The target is Cmr5, a CRISPR type III-B/RAMP module-associated protein from Campylobacterales.

Target sequence: MSKARIEKYIPEAIKVLNASFSDGIIPKAYNGYISSFGASIVQSGLKPTLALFENKNAQTKEDKSYLSKLILKILPNTQGESLLYYVLENQAKEELLKEEIIDIAIALKLSIRTFKLKD

Starting nanobody binder, numbered sequentially along its chain: QVQLVESGGGLVQPGGSLRLSCAASGFLLSDDLNIWVRQAPGKGPEWIAYINPEGSIERDDSTKGRFTISRDNAKNTLYLQMTSLKPEDTALYYCARVNLGPDGAMYRGPGTQVTVSS

Modelled complex:
């Protein structure tokens, strides 16, 4: 965890959340999804966590794969729709991506507090 | 105990200036990341600028040439100097403090209204 990186990601997280939830209201479930995402990376690793969150057959209240899309939008100089796919194409730097993605998740967790949450 | 109270908002004409203040109590602003954020009616929050404990400043490009963040540690007060105000700057402006420690948290104040209109 890098304090300096998290500080830099907070503005971008706010921008991406604002663009993605234009009325300024975010489903409350994402607060929990962000927390469990970070914990799962530490406990189970990056790729298993992304596979779990991007599972199209999951029965959850909100779409967990949207969280990984938000993270992909925050990562600099990235394109595409799947963070898992991006990681699989960049496996040589997987440990660096893991650290960066954890810091982005922390920045998202903090930044979501500037938004109203709905049931 | 922890409070953030913004002041200095009001009605101003296009091209005008305002200085917003955010007085903190119950904690030291210099220990945390301090952020100015604004929210126009029907829109989501927009970040403006932050200052961190070491005094490093970042500003959003859209207001960078017109808005300046500063902090007076002796008064435990955060400032936003706004110049060349435009109607699109009309919003509720609030400050937030972010603790980046293990129990990281964000607190925000109730905000001060800025209205830019002829």
């Amino acid at each position: 965890m890098s304090k300096a990186r998290i500080e830099k990601y907070i503005p971008e997280a706010i921008k991406v959340l604002n663009a993605s939830f234009s009325d300024g209201i975010i489903p409350k479930a994402y607060n929990g999804y962000i927390s469990s995402f970070g914990a799962s990376i530490v406990q189970s690793g990056l790729k298993p966590t992304l596979a779990l969150f991007e599972n199209k057959n999951a029965q959850t209240k909100e779409d967990k794969s949207y969280l990984s899309k938000l993270i992909l939008k925050i990562l600099p100089n990235t394109q595409g729709e799947s963070l898992l796919y991006y990681v699989l194409e960049n496996q040589a730097k997987e440990e660096l991506l893991k650290e960066e993605i954890i810091d982005i998740a922390i920045a998202l967790k903090l930044s979501i507090r500037t938004f109203k949450l709905k049931d | 105990q922890v409070q953030l109270v913004e002041s200095g908002g009001g009605l101003v004409q296009p091209g005008g200036s305002l200085r917003l203040s955010c007085a903190a109590s119950g904690f030291l602003l210099s220990d945390d990341l301090n952020i100015w954020v604004r929210q126009a009616p029907g829109k989501g929050p927009e970040w403006i600028a932050y200052i961190n404990p070491e005094g490093s400043i970042e500003r959003d490009d859209s207001t960078k040439g017109r808005f300046t963040i500063s902090r007076d540690n002796a008064k435990n007060t955060l400032y936003l100097q706004m110049t060349s105000l435009k109607p699109e700057d009309t919003a509720l402006y609030y400050c937030a403090r972010v603790n980046l420690g293990p129990d990281g948290a964000m607190y925000r104040g109730p905000g001060t209204q800025v209205t830019v209109s002829s």

All structures and binding outcomes here are computed predictions, not laboratory measurements.

## Candidate 1: p.Leu33Pro

Q: Leu33, in the binder's CDR1 loop, rests against target Glu7. What does p.Leu33Pro do?

A: Predicted affinity is far lower, and no reliable binding arrangement emerges. Proline may both remove the packing and distort the loop. The starting design remains the reference, the best design so far.

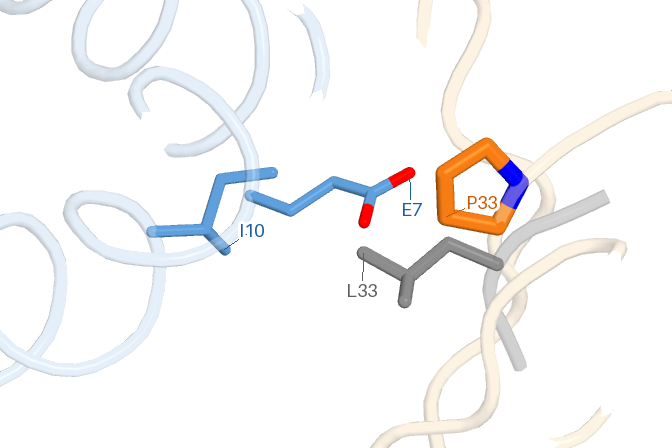
Close-up of p.Leu33Pro, with the old side chain in gray, the new one in orange, and target Glu7 and Ile10 in blue. Each close-up shows one of several predicted models, with close polar atoms joined by dashes; only those that persist from model to model count as bonds in the text.

## Candidate 2: p.Leu33Asn

Q: How does p.Leu33Asn fare, putting a polar group where leucine meets target Glu7?

A: It is far inferior by the score, with no dependable placement on the target. Asparagine roughly shares leucine's shape, which suggests that hydrophobic character matters here.

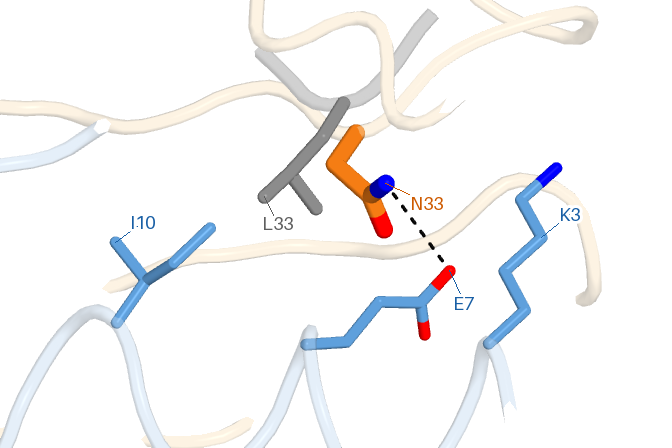
Binder p.Leu33Asn with target Lys3, Glu7 and Ile10.

## Candidate 3: p.Pro53Asp

Q: Pro53, in CDR2, only grazes target Glu7. What comes of p.Pro53Asp?

A: Predicted affinity is higher, and this becomes the reference. Asp53 forms a salt bridge with target Lys3, an attraction that apparently outweighs sitting near the like-charged Glu7.

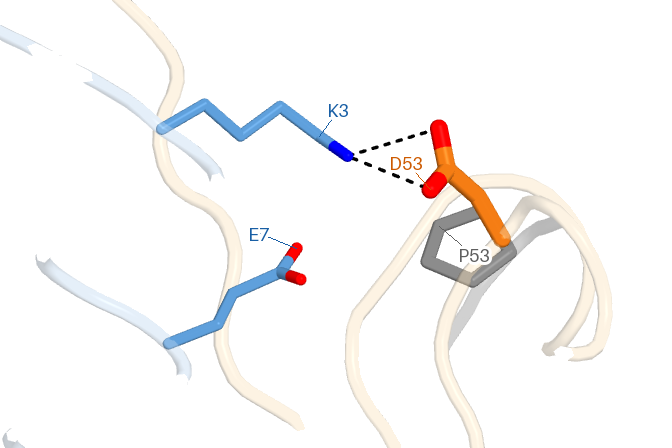
Binder p.Pro53Asp with target Lys3 and Glu7.

## Candidate 4: p.Met106Trp

Q: Met106, in CDR3, lies against target Leu110, Arg113 and Thr114. What is the effect of p.Met106Trp?

A: Predicted affinity is about unchanged, so the reference stays. Tryptophan keeps the contacts with Arg113 and Thr114 but not Leu110, and binder Val98 loses target Ile10. The extra bulk seems tolerated without adding anything overall.

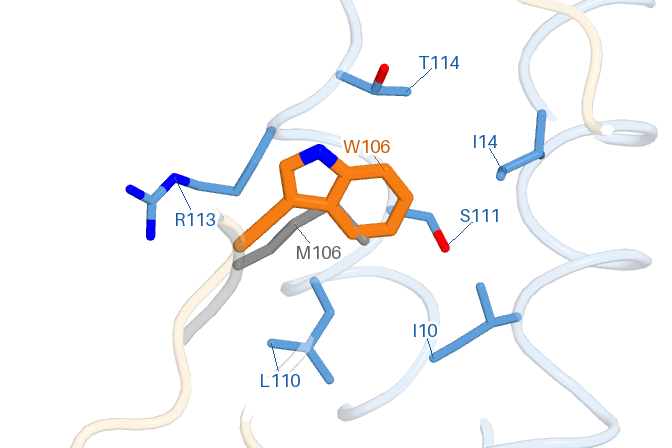
Binder p.Met106Trp with target residues including Ile10, Leu110, Arg113 and Thr114.

## Candidate 5: p.Asp53Ser + p.Ser56Asp

Q: Binder Asp53 pairs with target Lys3, close to Glu7, while binder Ser56 has no lasting target contact. What about p.Asp53Ser + p.Ser56Asp?

A: The pair is roughly level by the score and is not carried forward. Ser53 hydrogen-bonds to Lys3, and Asp56 finds no steady partner. A neutral hydrogen bond may serve as well as a salt bridge burdened by nearby repulsion, though neither substitution is tested alone.

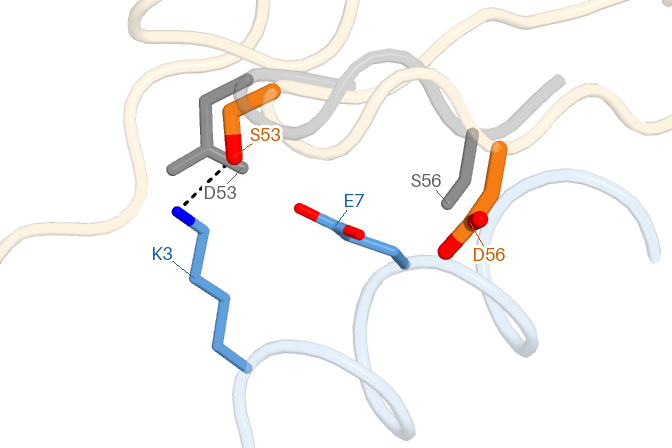
Binder p.Asp53Ser + p.Ser56Asp with target Lys3 and Glu7.

## Candidate 6: p.Met106Ser

Q: What happens when p.Met106Ser shortens the side chain that covers target Leu110, Arg113 and Thr114?

A: Predicted affinity is much lower. Serine hydrogen-bonds to the backbone of Leu110 and touches Arg113, but misses Thr114. Binder Pro45 also loses Thr114, and binder Val98 loses target Ile10. New contacts from binder Tyr50, Asn52 and Leu100 apparently cannot offset the lost packing.

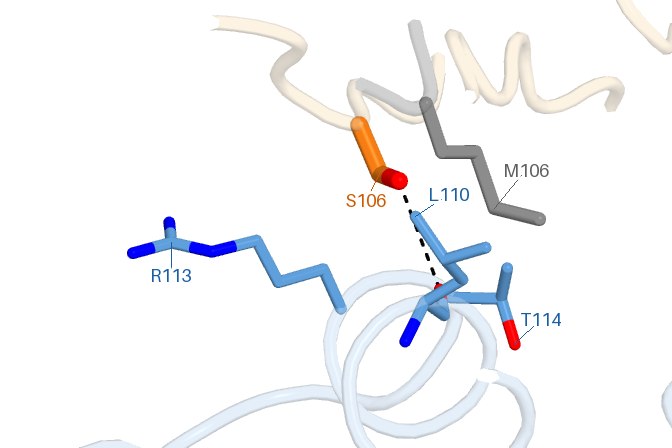
Binder p.Met106Ser with target Leu110, Arg113 and Thr114.

## Candidate 7: p.Leu33Val

Q: With p.Leu33Val, the residue facing target Glu7 stays hydrophobic but shrinks. How does it compare?

A: By the score it is far inferior, and its position on the target is uncertain. Hydrophobicity alone seems insufficient: valine is shorter and branches nearer the backbone, so leucine's reach and shape probably count too.

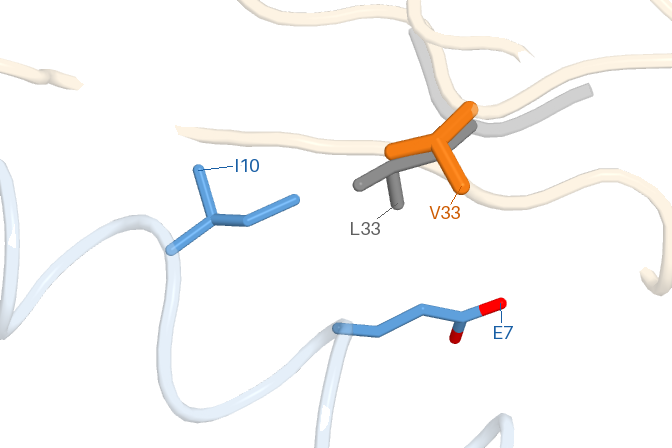
Binder p.Leu33Val with target Glu7 and Ile10.

## Candidate 8: p.Met106Ile

Q: Binder Met106 spans target Leu110, Arg113 and Thr114. Where does p.Met106Ile, a hydrophobic swap of similar size, land?

A: It is far inferior by the score. Isoleucine keeps only Arg113, binder Pro45 loses its backbone hydrogen bond to target Asn18, and binder Trp47 loses target Ile14. Branching next to the backbone may fit poorly and shift the neighboring interface.

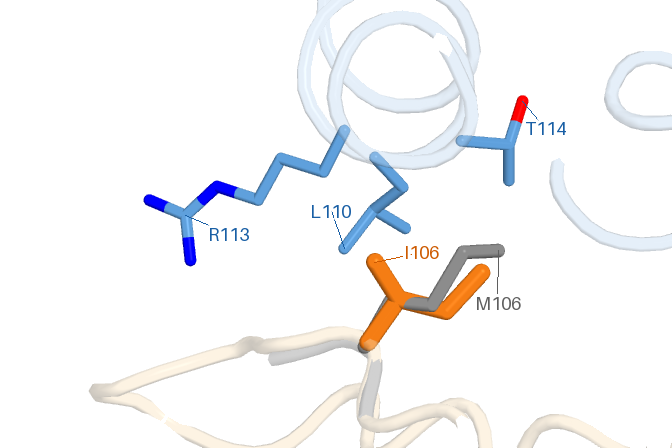
Binder p.Met106Ile with target Leu110, Arg113 and Thr114.

## Candidate 9: p.Leu100Phe

Q: Leu100, in CDR3, nestles against target Lys3, Ile6 and Glu7. Does p.Leu100Phe make a difference?

A: Predicted affinity is essentially the same, and leucine stays. Phenylalanine touches the same three residues, so either large hydrophobic side chain appears adequate.

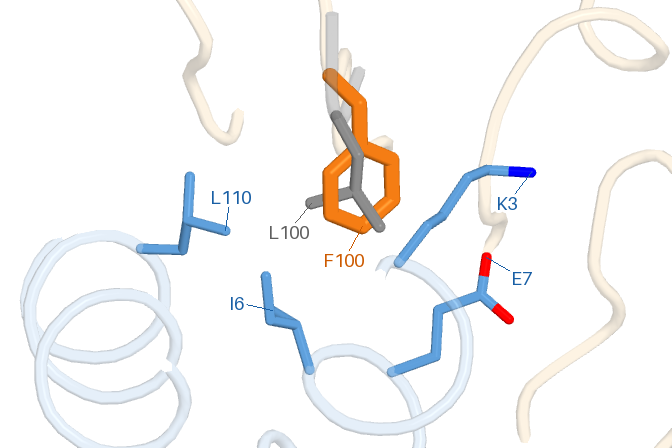
Binder p.Leu100Phe with target Lys3, Ile6, Glu7 and Leu110.

## Candidate 10: p.Asn52His

Q: Asn52, in CDR2, hydrogen-bonds to target Glu7. What follows from p.Asn52His?

A: Predicted affinity is far lower, with no trustworthy model of the complex. Histidine can donate a hydrogen bond, but its larger ring probably cannot reproduce the geometry of asparagine's amide.

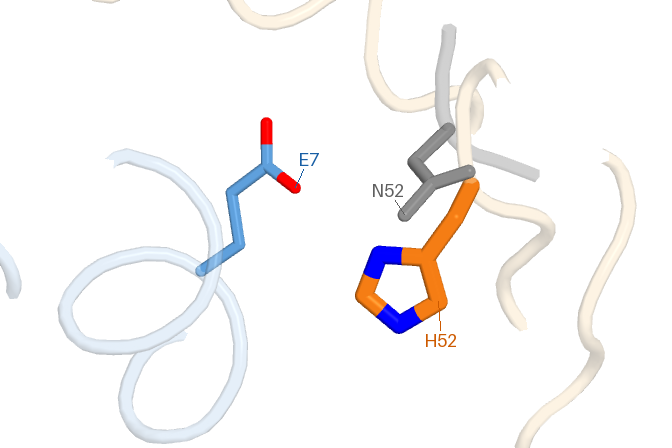
Binder p.Asn52His with target Glu7.

## Candidate 11: p.Leu33Asn

Q: Binder Leu33 still leans on target Glu7. How does p.Leu33Asn behave now that the reference carries Asp53?

A: Once more it is far inferior by the score and has no settled binding mode. The added salt bridge does not appear to compensate for losing leucine.

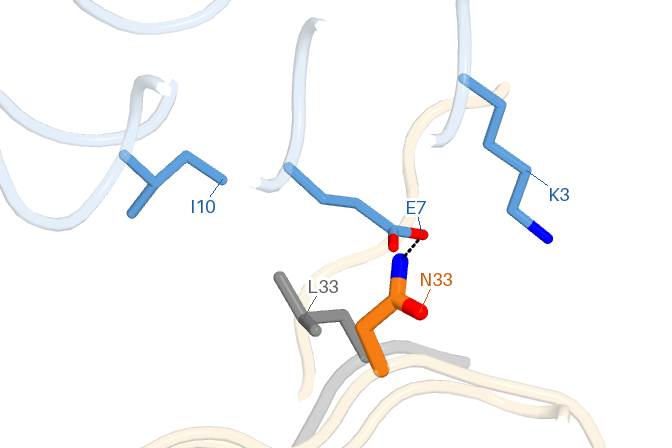
Binder p.Leu33Asn with target Lys3, Glu7 and Ile10.

## Candidate 12: p.Asn52Lys + p.Ala105Glu

Q: Binder Asn52 hydrogen-bonds to target Glu7, and Ala105 in CDR3 just brushes target Leu110. What does p.Asn52Lys + p.Ala105Glu bring?

A: Predicted affinity is much lower, and the complex is too uncertain to assign contacts. Given the histidine result, losing Asn52 is a plausible cause, even though lysine's charge complements Glu7. The two substitutions cannot be separated, however.

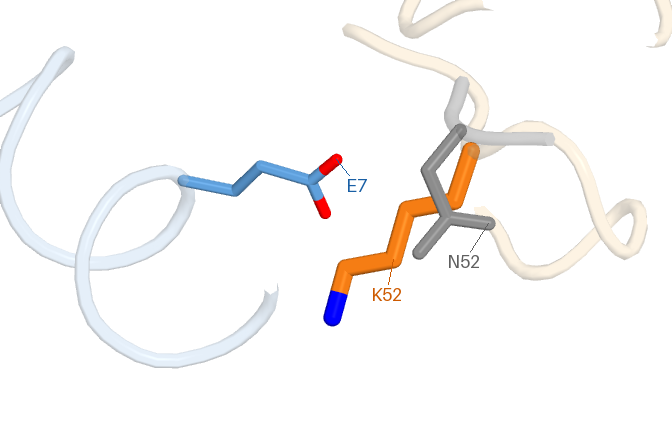
Binder p.Asn52Lys with target Glu7.

## Candidate 13: p.Ala105Asp

Q: Binder Ala105 makes only glancing contact with target Leu110. How does p.Ala105Asp do?

A: It is superior by the score and becomes the reference. Asp105 forms a salt bridge with target Arg113, which likely more than repays the contact that binder Leu100 loses with target Lys3.

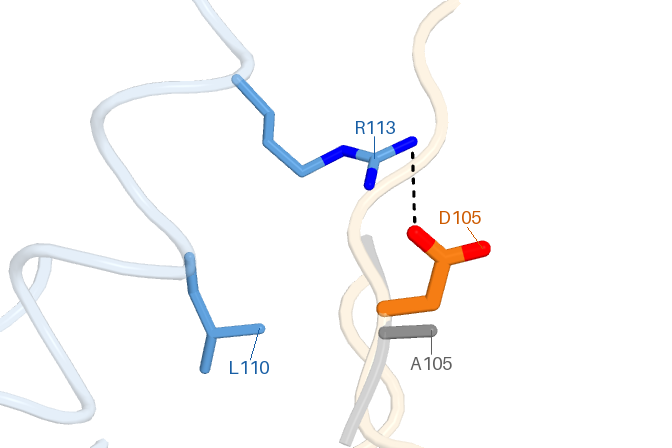
Binder p.Ala105Asp with target Leu110 and Arg113.

## Candidate 14: p.Met106Leu

Q: Binder Met106 now touches target Leu110 and Thr114, and its backbone hydrogen-bonds to target Arg113. What does p.Met106Leu change?

A: Predicted affinity is higher, so leucine joins the reference. It packs against all three residues. Leucine branches one carbon farther out than isoleucine and is less flexible than methionine, which may suit this patch.

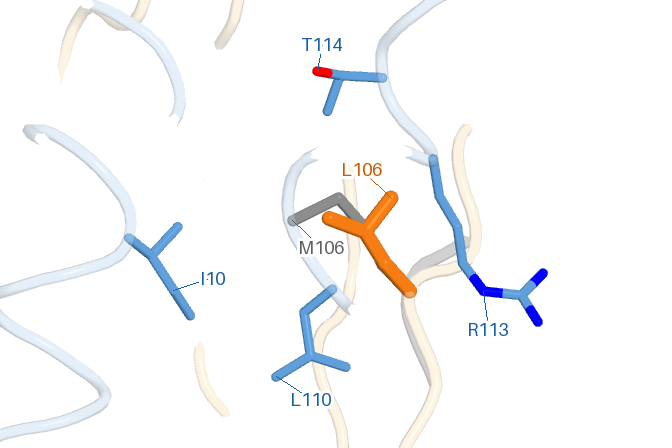
Binder p.Met106Leu with target Ile10, Leu110, Arg113 and Thr114.

## Candidate 15: p.Pro102Gly + p.Asp103Ser

Q: Neither Pro102 nor Asp103, both in CDR3, consistently touches the target. What is the result of p.Pro102Gly + p.Asp103Ser?

A: The candidate is far inferior by the score. Neither new residue engages the target steadily. Binder Gly44 loses a backbone hydrogen bond with target Ser22, while binder Val98 and Leu100 gain target Ile10 and Ile6, respectively. These contacts do not explain so large a drop; a floppier loop is one possibility.

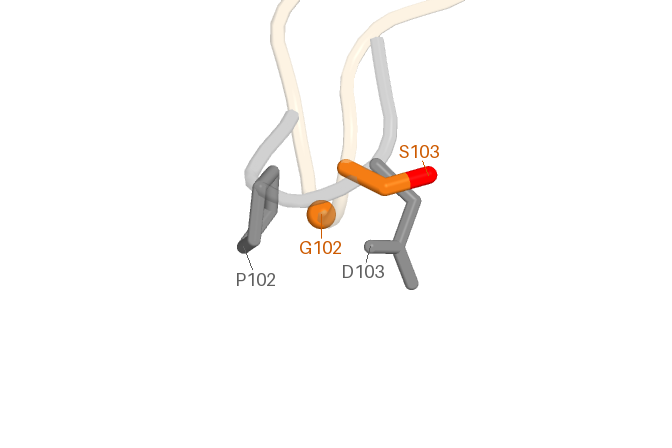
Close-up of binder p.Pro102Gly + p.Asp103Ser.

## Candidate 16: p.Leu33Asp

Q: What if p.Leu33Asp replaces the leucine that lies against target Glu7?

A: Predicted affinity is far lower, and no convincing complex is modelled. Aspartate gives up hydrophobic surface and may also repel the negatively charged Glu7.

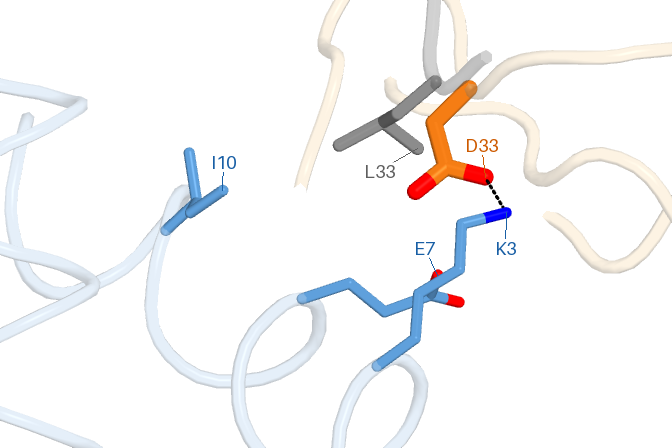
Binder p.Leu33Asp with target Lys3, Glu7 and Ile10.

## Candidate 17: p.Asn52His

Q: With Asp105 and Leu106 in the reference, binder Asn52 both hydrogen-bonds to target Glu7 and packs against it. How does p.Asn52His fare here?

A: It is again far inferior by the score, without a reliable placement. The preference for a compact amide seems to persist despite the changes in CDR3.

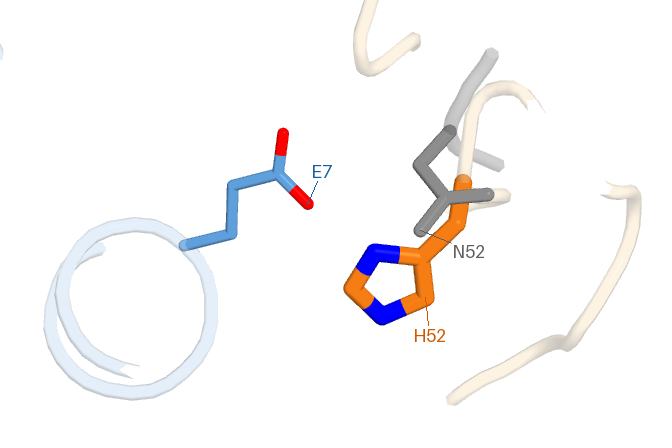
Binder p.Asn52His with target Glu7.

## Candidate 18: p.Glu58Asp + p.Gly104Pro

Q: Glu58, in CDR2, forms a salt bridge with target Lys8, and Gly104, in CDR3, skims target Leu110. What comes of p.Glu58Asp + p.Gly104Pro?

A: Predicted affinity is higher, and both are kept. The shorter Asp58 loses the salt bridge, but Pro104 settles against target Ile106 and Leu110, and binder Leu100 gains target Ile6. Proline may add packing and stiffen the loop, although the gain can only be assigned to the pair.

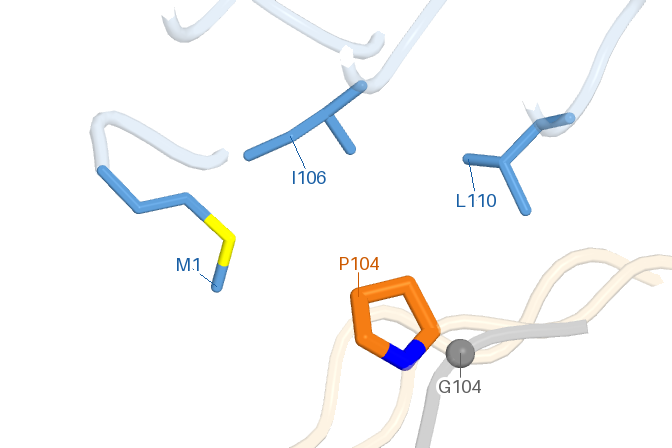
Binder p.Gly104Pro with target Met1, Ile106 and Leu110.

## What the predictions favor

Candidate 18 is the best overall, with far higher predicted affinity than the start and a confidently modelled interface. It carries p.Pro53Asp + p.Glu58Asp + p.Gly104Pro + p.Ala105Asp + p.Met106Leu.

Final sequence: QVQLVESGGGLVQPGGSLRLSCAASGFLLSDDLNIWVRQAPGKGPEWIAYINDEGSIDRDDSTKGRFTISRDNAKNTLYLQMTSLKPEDTALYYCARVNLGPDPDLYRGPGTQVTVSS

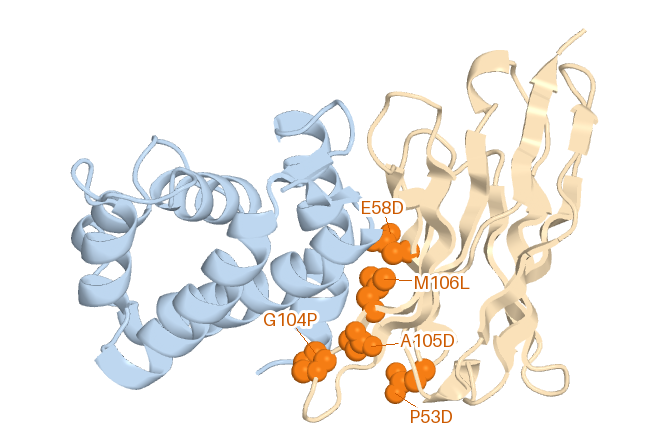
The whole final complex, with the target pale blue, the binder pale orange and side chains that differ from the start as orange spheres.

The predictions favor hydrophobic packing on the target's helices, supported by well-placed polar partners. Around target Glu7, they prefer leucine at binder position 33 and asparagine at 52. Binder position 100 accepts leucine or phenylalanine. Binder position 106 appears to need a hydrophobic side chain that reaches target Thr114, with leucine the best tried, while binder Pro104 extends the packing to target Ile106.

Acidic binder residues meet the target's positive charges: Asp53 with Lys3, Asp105 with Arg113, and the unvaried Asp60 with Lys15. Binder Pro45, Trp47, Tyr50 and Val98 supply further packing, and Gly44 and Tyr94 add hydrogen bonds, though no candidate tests them.

The predictions argue against replacing binder Leu33 or Asn52, putting serine or isoleucine at 106, or exchanging Pro102 and Asp103 together for glycine and serine. Larger aromatic side chains at binder positions 100 and 106 bring no predicted benefit.